# Nanobody mutations at the surface of Tetrahymena thioredoxin

The starting design is a 113-residue nanobody that sits against Tetrahymena thermophila thioredoxin mainly through CDR2. Every structure and every shift in binding described here comes from computation, not experiment.

Target: MSHPYIEITSTKQFEDILEKNEYVLVDFFASWCGPCKILAEQFEPIKKDHKNLTIVKVNIDEEDLESIVESHNVSSLPHVFLYHKKTVVKQFIGNQKDQLWEMAKLSDAK

Starting design: QVQLQESGGGLVQAGGSLRLSCAASGNFEQYTVEGWYRQAPGKEREFVAAIANMAMLAYADSVKGRFTISRDNAKNTVYLQMNSLKPEDTAVYYCASPVDHYWGQGTQVTVSS

Co-folded model of the target and the binder:
């Protein structure tokens, strides 16, 4: 209720989430990134409408998460990925609300 | 302690270009985050662009494709190249190190139609 997303703190937590959840939206962000904050405002309404979507936030400034940032080749923020069964099926860069809602709609697939 | 000094502001016609500079002095870390913010009359200060460690970038949607942020580490200077300027880009532009809460004094950019 209070948090529509999980801000991860370790690579193990990230891997466990991908293992346990069919659709995972992964949002790479930083505290200094203005457009990241704007995009993240969409997570509460998205989670209300798409309850099967697990939303994960990765802070690129967290040292323990550096390997995740590098393995996803993140160089511009925000950078968002949609996972289906541990495979990336869609991604985008920037504050692209339409793309974000498209990912949410994909997570409703049968 | 870090001091930030902006330069390069001025008056320019719509469609024109300006390049802002932000020179940092003091105990400046090469890998700190630096960015540009702007404030138009009657509006809140808004994010424009930032550059961080390993050239990690972020741009506001309103400037993406027109503005380019870059860093010259040898000069401890961050640049904002502003192309295809529009009247709505008129504002006071501030250089900042937002993690460390250092702000410059601001430089006026005015874009006339």
């Amino acid at each position: 209720m209070s948090h529509p997303y999980i801000e991860i703190t370790s690579t193990k937590q990230f891997e466990d989430i991908l293992e346990k959840n069919e659709y995972v939206l992964v949002d790479f962000f930083a505290s200094w990134c203005g457009p990241c904050k704007i995009l993240a405002e969409q997570f509460e309404p998205i989670k209300k409408d798409h309850k099967n979507l697990t939303i994960v936030k990765v802070n690129i400034d967290e040292e323990d998460l550096e390997s995740i940032v590098e393995s996803h080749n993140v160089s511009s923020l925000p950078h968002v990925f949609l996972y289906h069964k541990k495979t990336v099926v869609k991604q985008f860069i920037g504050n692209q609300k339409d793309q974000l809602w498209e990912m949410a709609k994909l997570s409703d697939a049968k | 302690q870090v001091q930030l000094q902006e330069s390069g502001g001025g008056l320019v016609q719509a469609g024109g270009s300006l390049r802002l500079s932000c020179a940092a002095s003091g105990n400046f870390e090469q890998y700190t985050v630096e960015g540009w913010y702007r404030q138009a009359p009657g509006k809140e200060r808004e994010f424009v662009a930032a550059i961080a460690n390993m050239a990690m970038l972020a741009y506001a949607d309103s400037v993406k494709g027109r503005f380019t942020i870059s860093r010259d580490n040898a000069k401890n200077t961050v640049y904002l190249q502003m192309n295809s300027l529009k009247p709505e880009d008129t504002a006071v532009y501030y250089c900042a190190s937002p993690v460390d809460h250092y702000w410059g004094q601001g430089t006026q950019v005015t874009v006339s139609s």

With each chain numbered sequentially, binder Val33, Ala50 and Ala52 surround the target's Trp32. Binder Met56 lies against target Trp32, Ile60, Val74, Ser75 and Leu77, while binder Leu57 makes backbone-to-backbone hydrogen bonds with Ser75 and Leu77. Binder Ala58 meets target Cys33. From the framework, Phe47 covers target Gly34 and Pro35, and Asp61 hydrogen-bonds to target Asn95. This design is the first lead, and all mutations are in the binder.

## A50I/A52V

A50I/A52V ranks far worse than the starting design. Both alanines rest against the target's Trp32, and with branched replacements the nanobody has no reliable placement. Crowding of the indole ring is plausible, though neither mutation is tested alone.

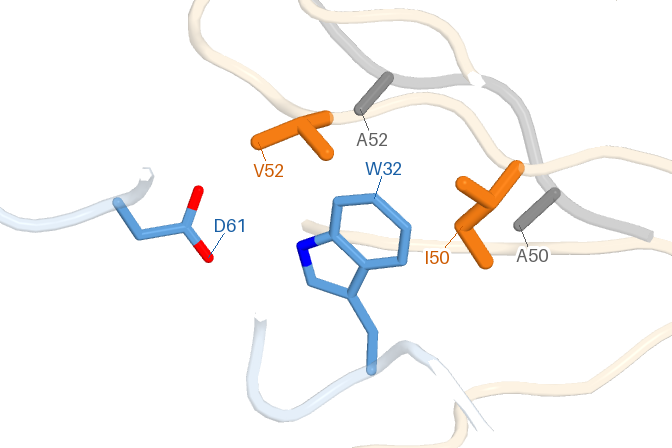
A50I/A52V near target Trp32 and Asp61, with old side chains gray, new ones orange and target residues blue. The close-ups each come from a single predicted structure, whose polar contacts are dashed; the description keeps to bonds found in a majority of the models.

## V33I/L57M/P98R

This triple mutant also ranks far worse. Val33 originally contacts target Trp32, Pro98 grazes it, and Leu57 pairs with the target backbone. The new binding mode is too uncertain to show which change is responsible.

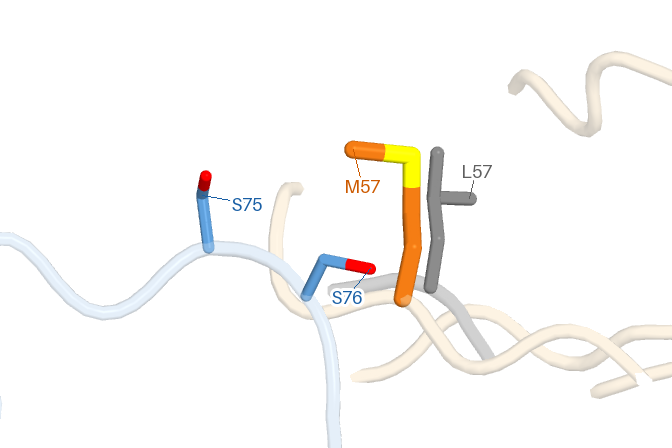
L57M beside target Ser75 and Ser76.

## V33R/A52D

V33R/A52D ranks about level with the current lead and is not kept. Both new residues still contact target Trp32, and binder Val99 joins them. However, Asp52 sits near the like-charged target Asp61, and the binder's own Asp61 loses its hydrogen bond to target Asn95. Gains and losses may cancel.

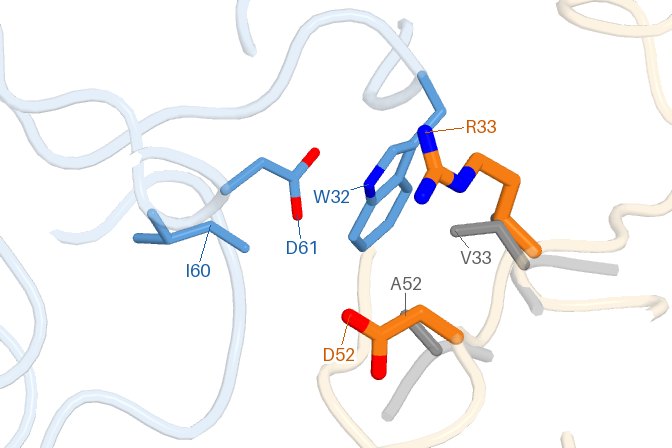
V33R/A52D with target Trp32, Ile60 and Asp61.

## A50L/A58S/Y59K

With A50L/A58S/Y59K, the ranking falls far below the lead. The original residues touch target Trp32, Cys33 and, lightly, Pro35, respectively, but the variant cannot be placed with confidence. Extra bulk at position 50 is again one suspect.

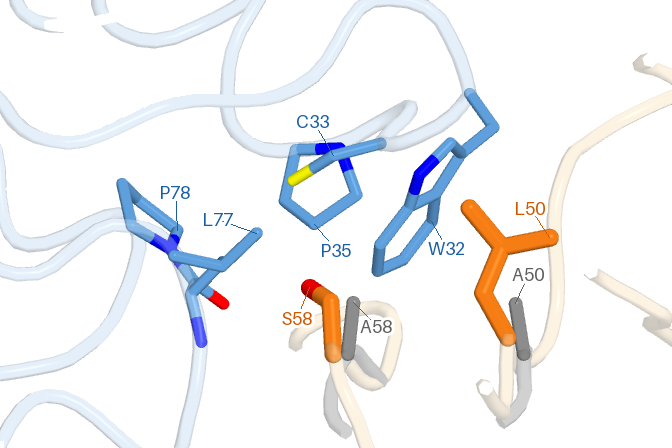
A50L/A58S laid onto the earlier pose, near target Trp32, Cys33 and Pro35.

## A50V/A55T/P98A

A50V/A55T/P98A comes out far worse, again without a dependable pose. Ala55 and Pro98 only brush target Ser75 and Trp32, respectively, whereas Ala50 sits firmly against Trp32. Every enlargement of Ala50 so far has fared this way, suggesting a tight space, although other mutations always accompany it.

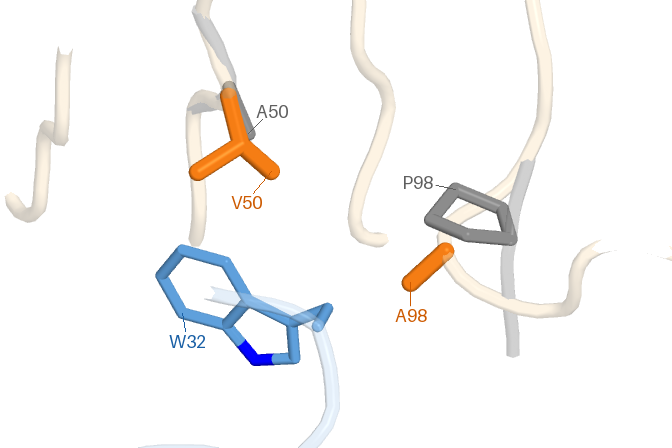
A50V/P98A laid onto the earlier pose beside target Trp32.

## M54R/L57T

M54R/L57T ranks better and becomes the current lead. Met54 has no steady target contact, but arginine's long, positive side chain forms a salt bridge with target Glu66. Thr57 preserves the backbone pairing with target Ser75 and Leu77 and adds two hydrogen bonds to Ser76, one involving backbone. Either mutation, or both, could explain the gain.

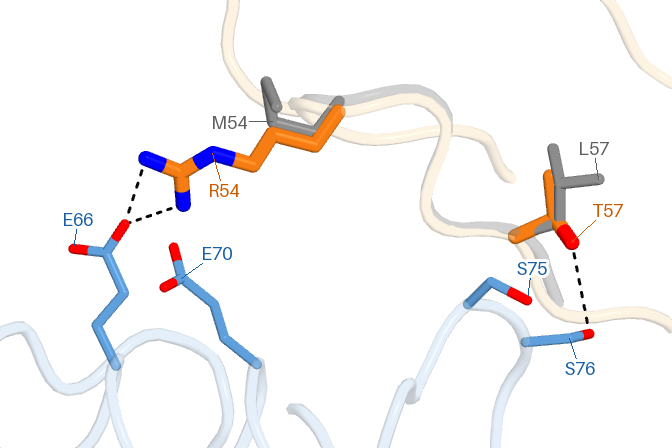
M54R/L57T with target Glu66, Glu70, Ser75 and Ser76.

## R54M/T57S

Against the new lead, R54M/T57S ranks far worse. Restoring methionine removes the salt bridge to target Glu66. Ser57 keeps the backbone pairing but loses both bonds to target Ser76, despite having a hydroxyl. Threonine's branching may help orient that group, though the two losses cannot be weighed separately.

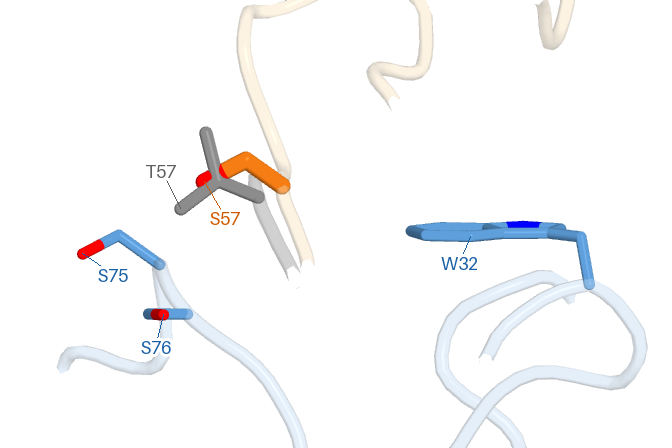
T57S near target Trp32, Ser75 and Ser76.

## V99L

V99L leaves the ranking essentially unchanged, so the lead stays. The longer leucine in CDR3 turns a glancing contact with target Trp32 into real packing, which apparently adds little here.

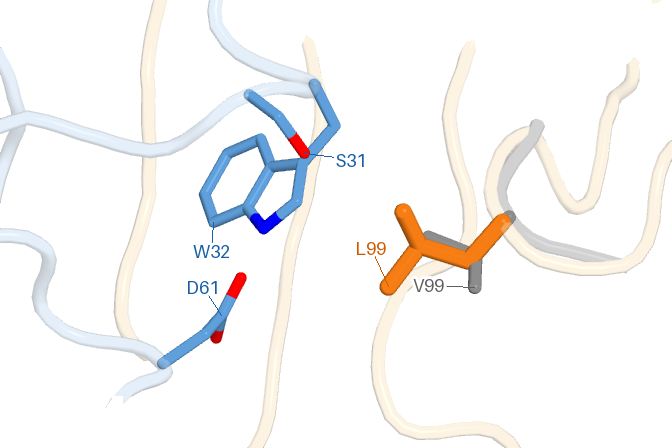
V99L near target Ser31, Trp32 and Asp61.

## A55F

A55F ranks worse. Like alanine, phenylalanine only skims target Ser75, and the neighboring binder Arg54 loses its salt bridge to target Glu66. The ring may disturb the CDR2 loop while offering nothing in return.

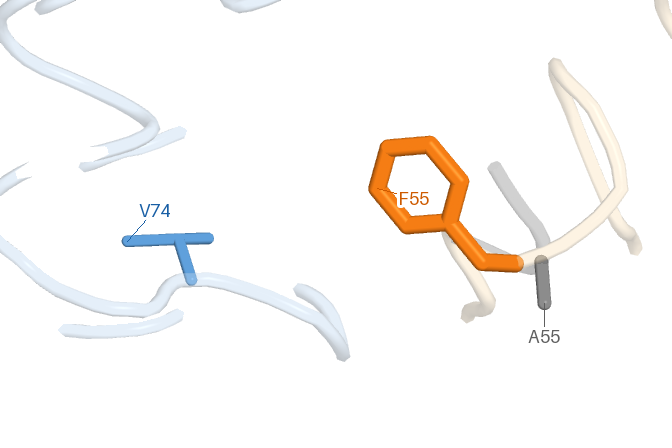
A55F beside target Val74.

## A52S

The single mutation A52S ranks better and is carried forward. Ser52 touches target Trp32 more lightly than alanine does, while binder Val99 now settles against the ring. A small polar residue seems to suit this spot, but no new hydrogen bond to the target explains the gain.

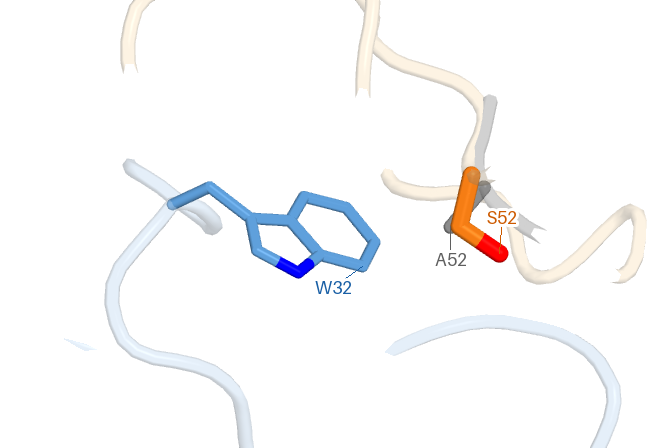
A52S beside target Trp32.

## M56D

M56D ranks far worse than the current lead. Methionine's contacts with target Trp32, Ile60, Val74, Ser75 and Leu77 vanish, and the nanobody adopts a different pose in which Asp56 forms a salt bridge with target Lys97. The likely cause is the cost of burying a carboxylate in a largely hydrophobic patch.

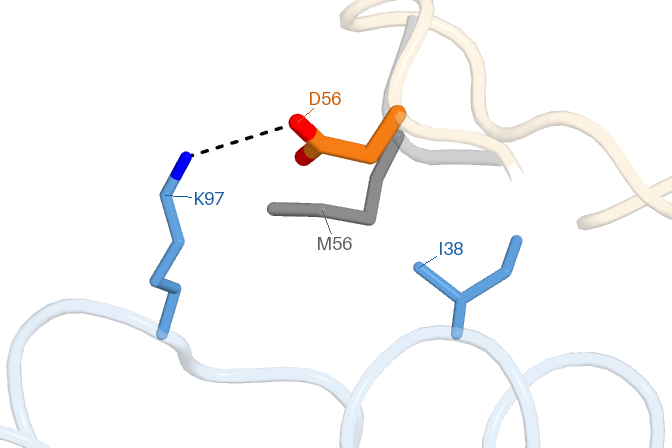
M56D with target Ile38 and Lys97, the old binder laid onto the new pose.

## M56I/Y59V/V99L

M56I/Y59V/V99L ranks better and takes over as lead. Ile56 keeps contact with target Ile60, Ser75 and Leu77 but gives up Trp32 and Val74. Val59 grazes only target Pro35, where tyrosine also brushed Ser76 and Leu77, and Leu99 takes valine's place against Trp32. Binder Thr57 loses its backbone hydrogen bond to Ser76, and Ala58 its contact with Leu77.

These mostly lost contacts do not explain the improvement. V99L alone was neutral in an earlier lead, which hints at position 56 or 59 without settling the matter.

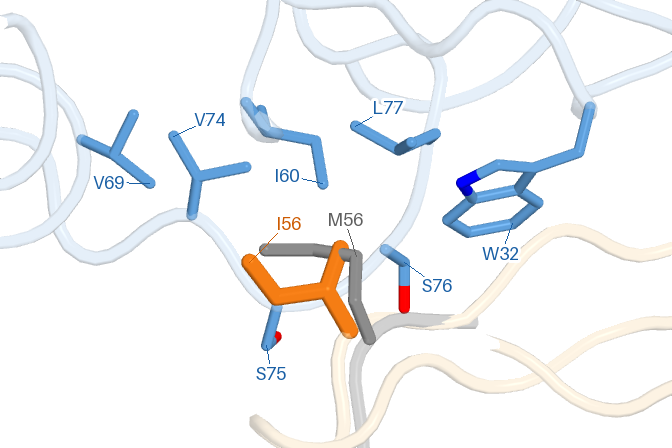
M56I among target Trp32, Ile60, Val74, Ser75 and Leu77.

## I56D/T57I/V59Y

This combination ranks far worse. The pose changes, and Asp56 again leaves the hydrophobic patch for target Lys97. Ile57 loses the backbone pairing and the Ser76 bond, merely brushing target Ile38 and Glu41, while Tyr59 finds no steady partner. Given the M56D result, the aspartate could be enough to cause this.

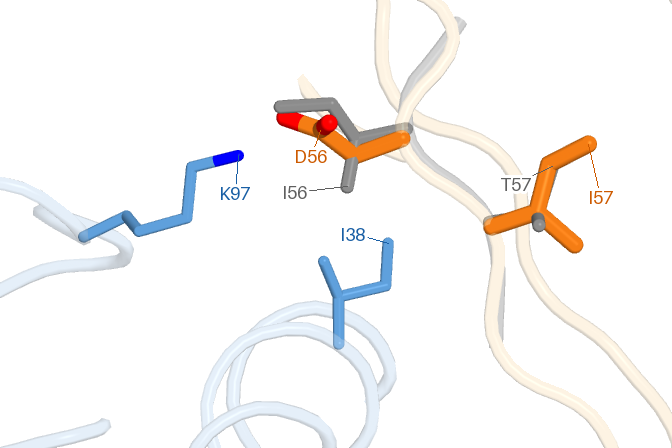
I56D/T57I with target Ile38 and Lys97, the old binder laid onto the new pose.

## S52N/I56D/T57S

S52N/I56D/T57S likewise lands far below the lead. In an altered pose, Asn52 trades target Trp32 for a hydrogen bond to Asn95, Asp56 pairs with target Lys97, and Ser57 leaves the backbone pairing to graze target Ile38 and Glu41. The new polar contacts apparently cannot replace the original interface.

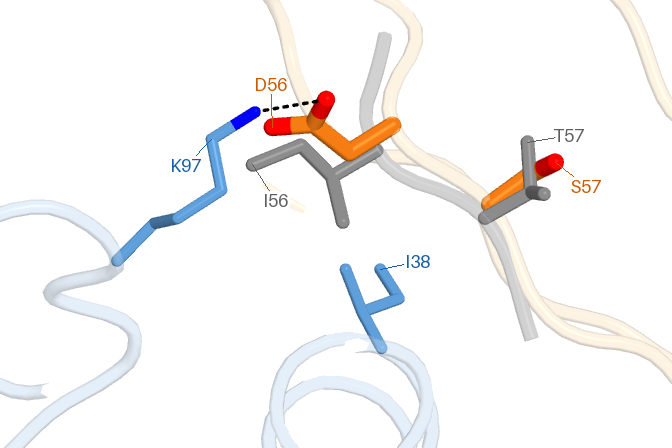
I56D/T57S with target Ile38 and Lys97, the old binder laid onto the new pose.

## R54E/T57S/A58F

R54E/T57S/A58F ranks far worse, and no trustworthy pose emerges. In the lead's pose, Glu54 would face the like-charged target Glu66, Ser57 might lose the bond to target Ser76, and Phe58 would have to fit where a methyl meets target Cys33. Any of these could contribute.

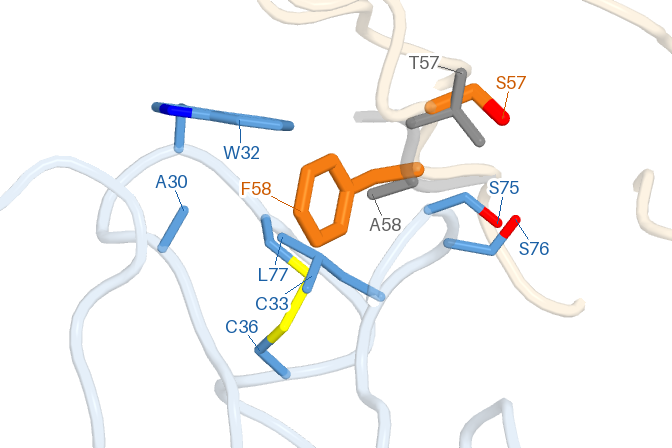
T57S/A58F laid onto the earlier pose, near target Cys33, Ser75, Ser76 and Leu77.

## R54Y/I56L

The ranking is far worse for R54Y/I56L. Leu56 keeps isoleucine's contacts and adds target Trp32, while uncharged Tyr54 makes no steady contact. Losing the salt bridge to target Glu66 is the likelier cause, although leucine's shape may also matter.

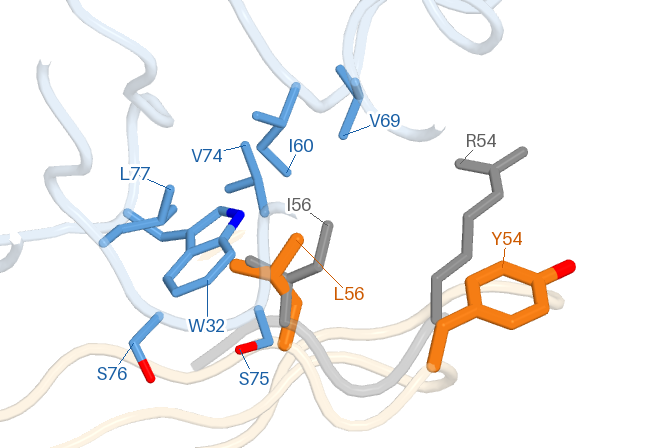
R54Y/I56L with target Trp32, Ile60, Ser75 and Leu77.

## S52W/L99N

S52W/L99N ranks worse. Trp52 extends beyond target Trp32 to Ile60 and Asp61, hydrogen-bonding to the latter. Asn99 swaps leucine's Trp32 contact for another bond to target Asp61. Binder Phe47 and Ile56 gain contacts with target Trp32 and Val74, respectively, but Arg54 loses target Glu66. As with A55F, a lower ranking accompanies that broken salt bridge, here despite the added contacts.

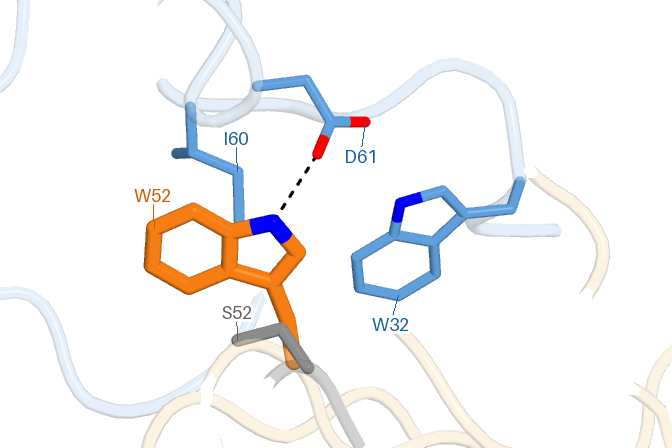
S52W with target Trp32, Ile60 and Asp61.

## V33I/R54Y/A58M

V33I/R54Y/A58M ranks far worse, with its placement unresolved. It enlarges the residues that meet target Trp32 and Cys33 and removes the charge facing target Glu66. Crowding and the missing salt bridge are both possible reasons.

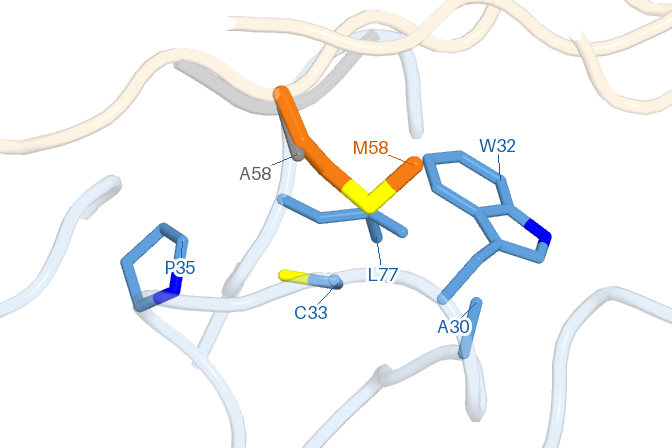
A58M laid onto the earlier pose, near target Trp32, Cys33, Pro35 and Leu77.

## The final design

The best design overall carries A52S/M54R/M56I/L57T/Y59V/V99L. It ranks far better than the start, and its predicted interface is confident.

Final design: QVQLQESGGGLVQAGGSLRLSCAASGNFEQYTVEGWYRQAPGKEREFVAAISNRAITAVADSVKGRFTISRDNAKNTVYLQMNSLKPEDTAVYYCASPLDHYWGQGTQVTVSS

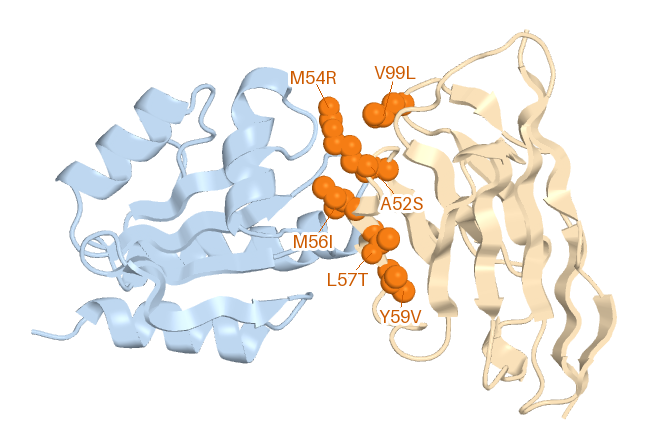
The final complex, with the target pale blue, the binder pale orange and side chains that differ from the start as orange spheres.

## What this target wants from a binder

The predictions favor a close fit around the target's Trp32, supplied by binder Val33, Ala50, Ser52 and Leu99. Serine beats alanine at 52, while valine and leucine perform similarly at 99. Keeping alanine at 50, and at 58 against target Cys33, looks safest, though replacements were only tried in combinations.

Along CDR2, they favor arginine at 54 to reach target Glu66, a hydrophobic residue such as isoleucine or methionine at 56 against target Ile60 and Leu77, and threonine at 57. That threonine pairs with the target backbone at Ser75 and Leu77 and hydrogen-bonds to Ser76. Framework Phe47 and Asp61 complete the modelled interface at target Gly34, Pro35 and Asn95, but were never varied.

The predictions argue against aspartate at 56, which always comes with a different pose, and against a bulky ring at 55. Every design that loses the salt bridge to target Glu66 ranks worse, even when it gains contacts elsewhere.